Editing a nanobody against a bacterial prolyl isomerase

The target is a bacterial peptidyl-prolyl cis-trans isomerase.

Target sequence: MAEITTESGLIYEDVTPGTGDEAKAGQRVSVHYTGWLTDGTKFDSSKDRNDPFAFPLGAGHVIKGWDEGVQGMKTGGVRKLTIPPHLGYGARGAGGVIPPNATLVFEVELLQVS

Starting nanobody: QLQLVESGGGLVQPGGSLRLSCEASGSISSNIIMAWYRQAPGKQRELVAWINSGGRTNYADSVKGRFTISRDNAKNTVYLQMNSLRPEDTAIYYCAAINILNVRDREHWGKGTPVTVSS

Modelled complex:
Amino acid sequence: MAEITTESGLIYEDVTPGTGDEAKAGQRVSVHYTGWLTDGTKFDSSKDRNDPFAFPLGAGHVIKGWDEGVQGMKTGGVRKLTIPPHLGYGARGAGGVIPPNATLVFEVELLQVS
Amino acid sequence: QLQLVESGGGLVQPGGSLRLSCEASGSISSNIIMAWYRQAPGKQRELVAWINSGGRTNYADSVKGRFTISRDNAKNTVYLQMNSLRPEDTAIYYCAAINILNVRDREHWGKGTPVTVSS
Repeated sequence: MAEITTESGLIYEDVTPGTGDEAKAGQRVSVHYTGWLTDGTKFDSSKDRNDPFAFPLGAGHVIKGWDEGVQGMKTGGVRKLTIPPHLGYGARGAGGVIPPNATLVFEVELLQVS
Repeated sequence: QLQLVESGGGLVQPGGSLRLSCEASGSISSNIIMAWYRQAPGKQRELVAWINSGGRTNYADSVKGRFTISRDNAKNTVYLQMNSLRPEDTAIYYCAAINILNVRDREHWGKGTPVTVSS
């Protein structure tokens, strides 16, 4: 699958196209995810705790790269997101766990739209 | 609000051991990473170790093989086992809770517990 770069600078690639309901802003979505730094450090995964993560899409509850990048996914799909710092944690980072100016890589599996 | 209280610091000789505890009160979401930081006199605070809710850990190079971070989710407590202590480990140690995904509730910090390694 080809990588797509959006106008915001978000890069995404559908690793597995979904066949179910499409995720749209204003809906609640449930996902599994794994997140890495570009050096390969895996800093978090919902799969490690077998606990899907749910959030209101497009509502600013998650980083901007997620609010943009999950929209348009269909249930059953897996999307790789490469998130530049301005769509993630910027120059500040997050407590040194996410360093300043970090590009983030996520794989997101859309489980449910409601 | 999430509150973090550290304990277990003190004076110890080089080569000795200490176990720090950090008790969290309040709700901890599943995407919270717990971490230990330290700040030596005249230096910037640095990350020592972190542990996510699934048990994945990461360590600063200076403490690998000597320090072990662990958590007991039933007690909402995170530990830092510090072995083979060196004078360079002298610092105030801080516990933190870092919310990786929730941008509206990002970081919570404890007040710190001092550790002195001296003969």

Every structure and binding outcome here is a computed prediction, not a measurement.

What happens when the nanobody takes S30R and I33L in CDR1, along with L101Y in CDR3? Predicted affinity is lower. R30 forms a salt bridge with target D51, and L33 keeps the contact with target V97. But where L101 nestles among the target's Y33, F53, W66 and F106, tyrosine retains only F53. It may be too large for that aromatic pocket, though this variant doesn't isolate it.

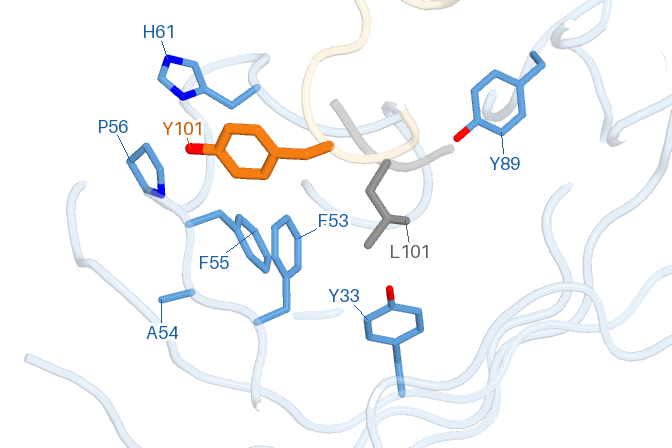
L101Y near target Y33, F53 and H61, with the old side chain gray, the new one orange and target residues blue. The close-ups each come from a single predicted structure, whose polar contacts are dashed; a bond that most other predictions lack is treated as absent in the text.

How does the starting design fare with N31D in CDR1 plus N102L and E107H in CDR3? It is more likely to bind, by the model, and becomes the best design so far. All three new side chains only graze the target, and position 107 loses its hydrogen bond to the target's G95 backbone. Elsewhere, binder W50, N52 and S53 gain contacts with target T41, K42 and R49, respectively, so the benefit may be indirect. No single edit can take the credit.

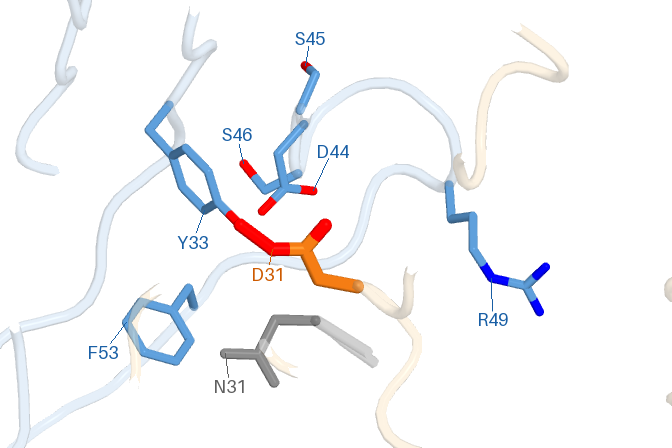
N31D beside target Y33, D44, S46 and R49.

What does N52Y do in CDR2? Predicted affinity is much lower. The asparagine hydrogen-bonds to the backbone of target K42, whereas tyrosine lies against K42 and D48, and binder W50 and R56 lose contacts. The ring probably crowds a spot suited to a small polar group.

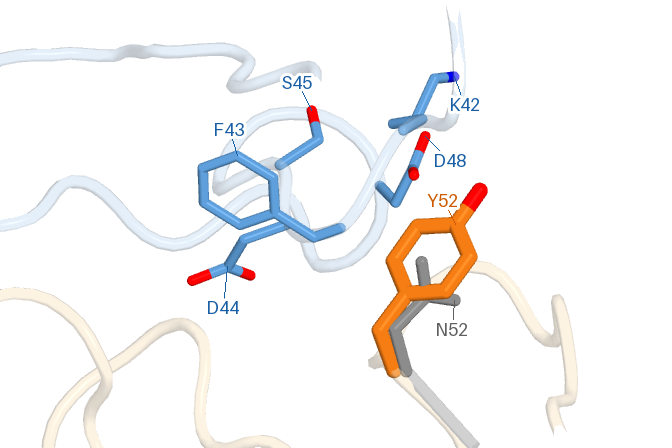
N52Y with target K42, F43 and D48.

And S53N, next door? This edit is predicted to be harmful. Both side chains rest against target R49, but only serine hydrogen-bonds to target D48, suggesting that its short hydroxyl fits better than a longer amide.

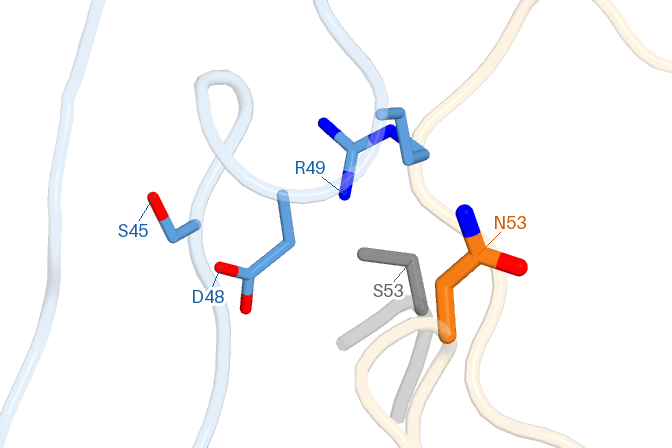
S53N among target S45, D48 and R49.

What comes of D31T in CDR1? The variant is less likely to bind, by the model. Threonine gains packing against target F53, but binder W50 loses target T41 and binder I100 loses target D44. Those losses may outweigh the new contact.

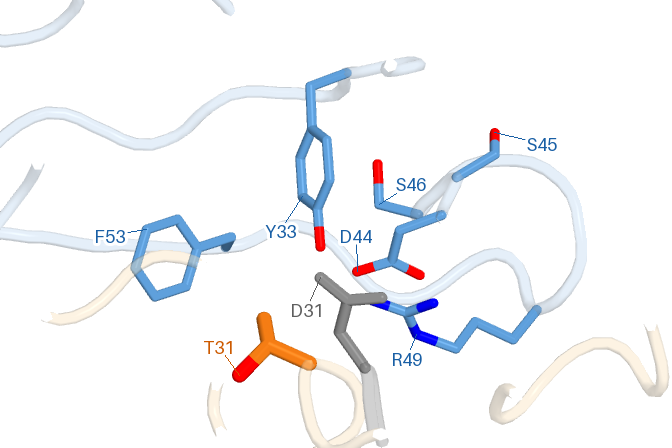
D31T near target Y33, D44 and F53.

How about W50P in CDR2? Predicted affinity falls sharply. Tryptophan spans target T41, F43 and V97, while proline reaches only G96 and V97. The binder's framework residues Y37 and L47 also let go of the target's G95 and G96, so the broad ring appears to help seat this whole face.

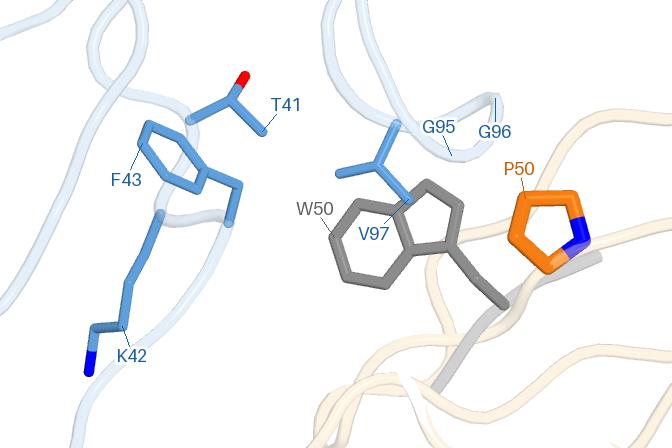
W50P with target T41, F43, G96 and V97.

What is the effect of R56G, also in CDR2? It is predicted to be helpful, and joins the best design so far. The arginine lies against target K42, putting two positive charges together, while glycine makes no lasting contact. Relief of that repulsion is a plausible explanation.

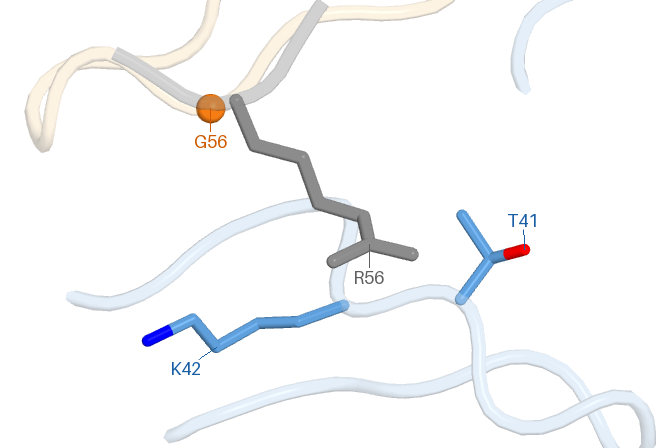
R56G beside target T41 and K42.

Back at position 50, what does W50L do? Predicted affinity is lower. Leucine keeps target V97 but gives up T41 and F43, and new contacts from binder I33, N58 and I100 apparently don't compensate. As with proline, a smaller hydrophobic residue seems unable to cover the patch.

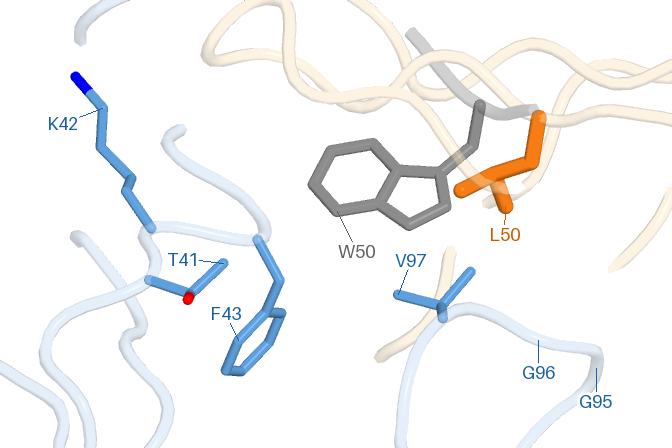
W50L with target T41, F43 and V97.

What if S29G and I33Y in CDR1 come with N99D in CDR3? The variant is far less likely to bind, by the model. Beforehand, S29 and I33 only brush the target and N99 has no consistent contact. Afterward, the nanobody can't be placed reliably, so contacts don't reveal which edit matters.

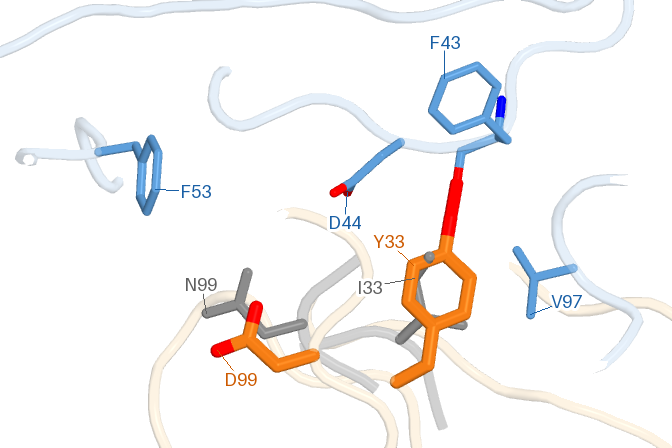
I33Y and N99D near target F43, D44, F53 and V97.

How do D31N and I32T in CDR1 combine with L102P in CDR3? Together they are predicted to be very harmful. None of these positions packs firmly against the target before or after, but binder L101 loses its backbone hydrogen bond with target I63. Proline restricts the backbone and may distort the loop, although the other edits could contribute.

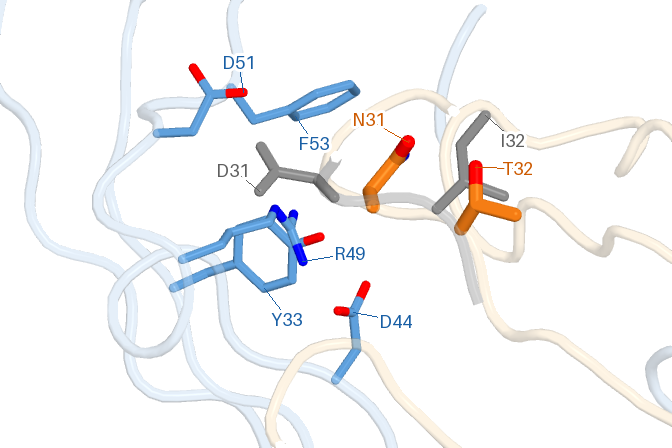
D31N and I32T near target Y33, R49 and D51.

What about L102I alone? Predicted affinity drops. Isoleucine packs against target F53 and H61, which leucine only skims, while binder I100 loses target D44. Branching close to the backbone may shift the loop, but the contacts give no clear explanation.

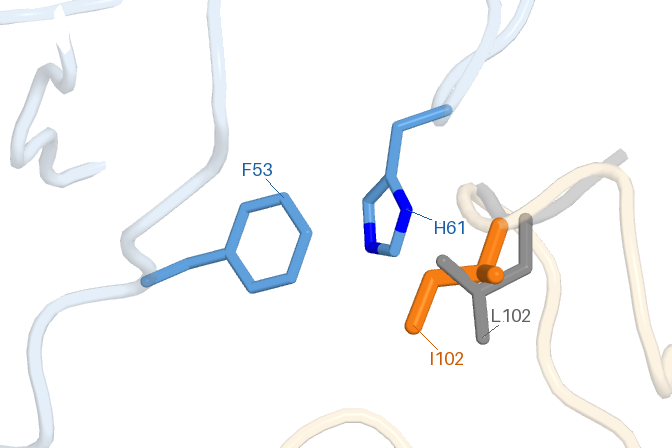
L102I with target F53 and H61.

What follows from D31Q, N58L and I100Y, one edit in each CDR? The variant is much less likely to bind, by the model. Positions 31 and 58 have little contact either way. At 100, tyrosine keeps the backbone hydrogen bond to target Y89 but trades packing on target F43 and D44 for Y89, and binder W50 and N52 lose contacts too. Its bulk is a possible cause, though it isn't tested alone.

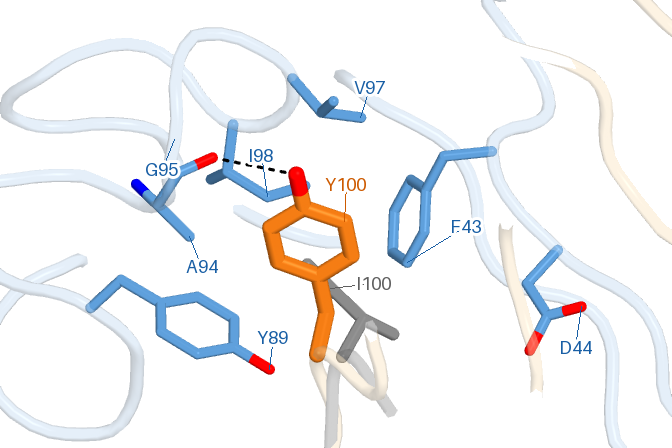
I100Y among target F43, D44, Y89, V97 and I98.

How does L102D fare? It is predicted to be harmful. Aspartate loses leucine's light touch on target F53. Binder V103 and R104 gain contacts, but N52 loses its hydrogen bond to target K42 and I100 loses target D44. Position 102 may act mostly through how other residues sit.

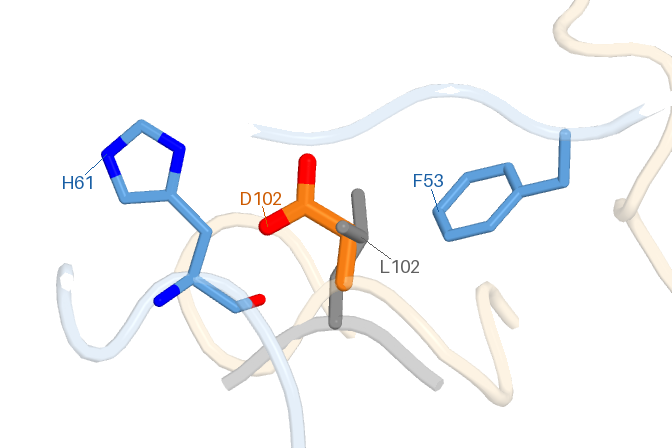
L102D beside target F53 and H61.

What happens with S53R in CDR2 plus L101Y and V103I in CDR3? Predicted affinity is far lower. The original residues all make hydrogen bonds to the target's backbone, at S45, I63 and H61 respectively, and the variant has no dependable modelled arrangement to compare. L101Y again appears in a losing combination, but its share is unknown.

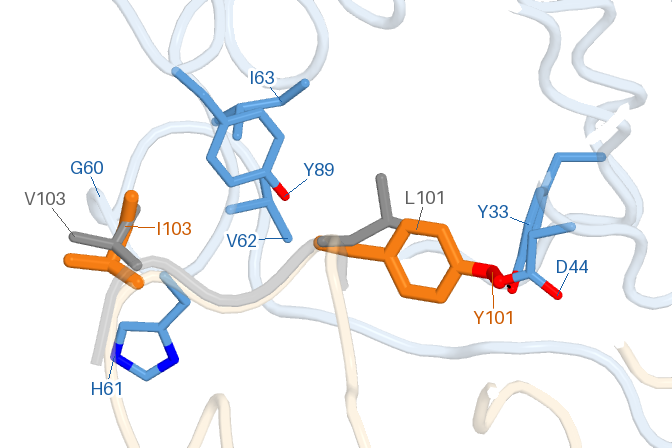
L101Y and V103I near target Y33, H61, V62 and I63.

What does I100P do in CDR3? The variant is less likely to bind, by the model. Isoleucine touches target F43, D44, V97 and I98, and of these proline keeps only F43. The backbone hydrogen bond to target Y89 survives, which points to lost side-chain packing as the cost.

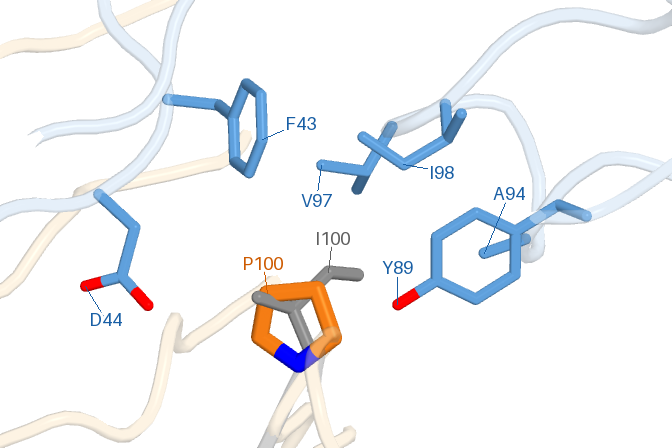
I100P with target F43, D44, Y89, V97 and I98.

And I100W, at the same position? This edit is predicted to be very harmful. Tryptophan adds packing with target Y33, Y89 and F106 and a hydrogen bond to D44, yet it leaves target V97 and I98, and binder L101 loses its backbone bond with target I63. The ring may intrude on the pocket that L101 occupies.

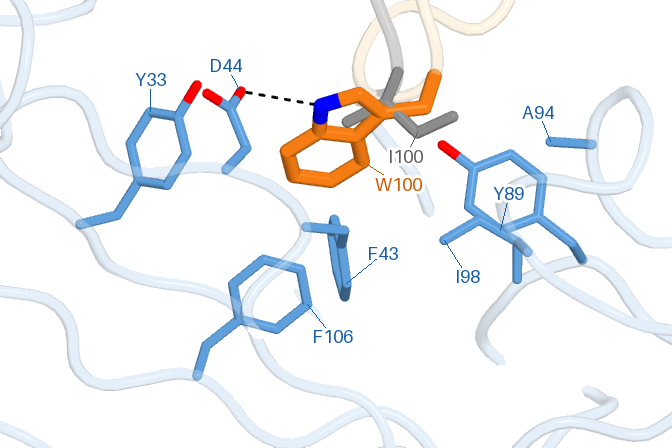
I100W among target Y33, F43, D44, Y89 and F106.

Further along CDR3, what comes of V103F? Predicted affinity is much lower. Phenylalanine keeps the backbone hydrogen bond with target H61 and the contact with V62, but no longer packs against H61. The site may prefer a compact side chain, though so small a change in contacts doesn't fully explain the drop.

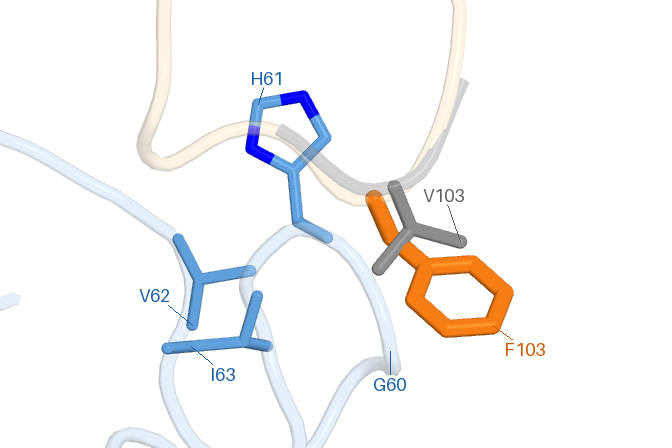
V103F beside target H61, V62 and I63.

How does the design respond to L101T? It is less likely to bind, by the model. Threonine still meets target Y33, F53 and W66, but loses F106 and the backbone bond with I63. Being shorter and more polar than leucine, it probably fills this greasy pocket less well.

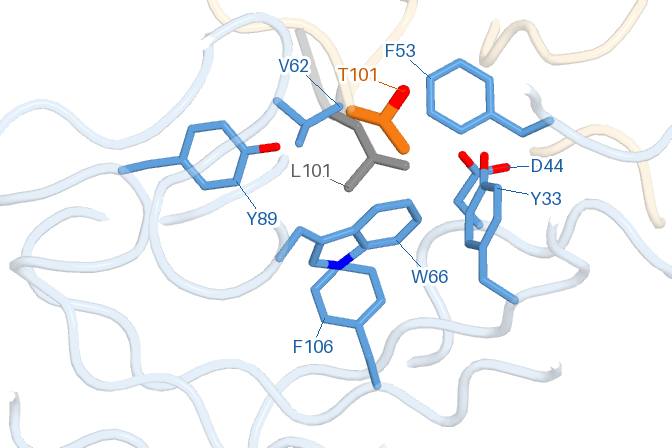
L101T among target Y33, F53, W66 and F106.

What about S30I in CDR1? Predicted affinity is higher, and the edit is kept. Serine hydrogen-bonds to target R49 and D51, whereas isoleucine has no persistent contact, so direct packing doesn't explain the gain. Binder D31 is no longer close to target D51, however, and a loop shift that separates these negative charges may be the benefit.

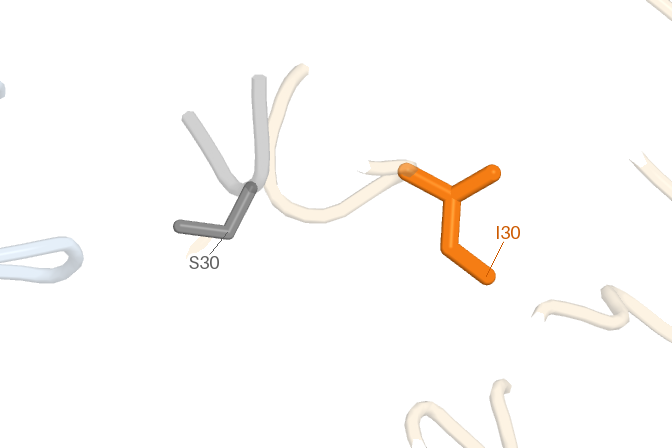
S30I, with the old binder laid onto the new pose and no target residue near enough to draw.

That variant is the best overall. It carries S30I, N31D, R56G, N102L and E107H, has a confidently modelled interface, and has far higher predicted affinity than the starting nanobody.

Final sequence: QLQLVESGGGLVQPGGSLRLSCEASGSISIDIIMAWYRQAPGKQRELVAWINSGGGTNYADSVKGRFTISRDNAKNTVYLQMNSLRPEDTAIYYCAAINILLVRDRHHWGKGTPVTVSS

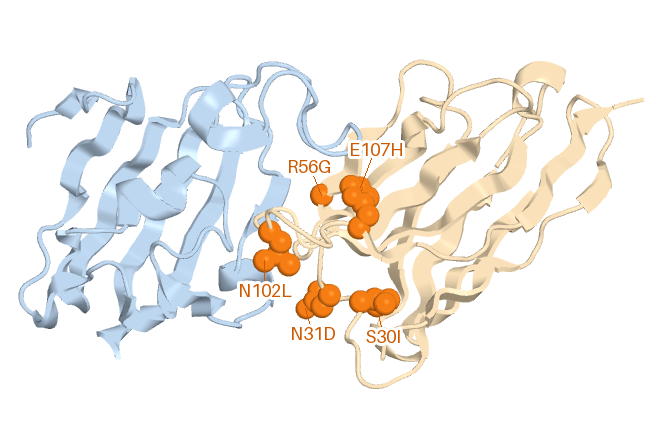
The final complex, with the target pale blue, the binder pale orange and side chains that differ from the start as orange spheres.

Against this target, the predictions favor medium-sized aliphatic side chains in CDR3. Binder L101 fills the pocket of target Y33, F53, W66 and F106, binder I100 bridges target F43, D44, V97 and I98, and binder V103 sits on target H61 and V62. All three also make hydrogen bonds through their backbones. Leucine is preferred at the neighboring position 102 over isoleucine or aspartate.

In CDR2, the predictions favor the broad ring of W50 across target T41, F43 and V97, with small polar residues at 52 and 53 to bond to the target's backbone. Framework Y37 and L47 complete the interface at target G95 and G96. The things to avoid appear to be aromatic bulk at binder positions 52, 100 and 103, and perhaps 101, smaller side chains at 50, 100 and 101, and like charges near target K42 and D51. The predicted gains come from keeping the central residues and editing around their edge.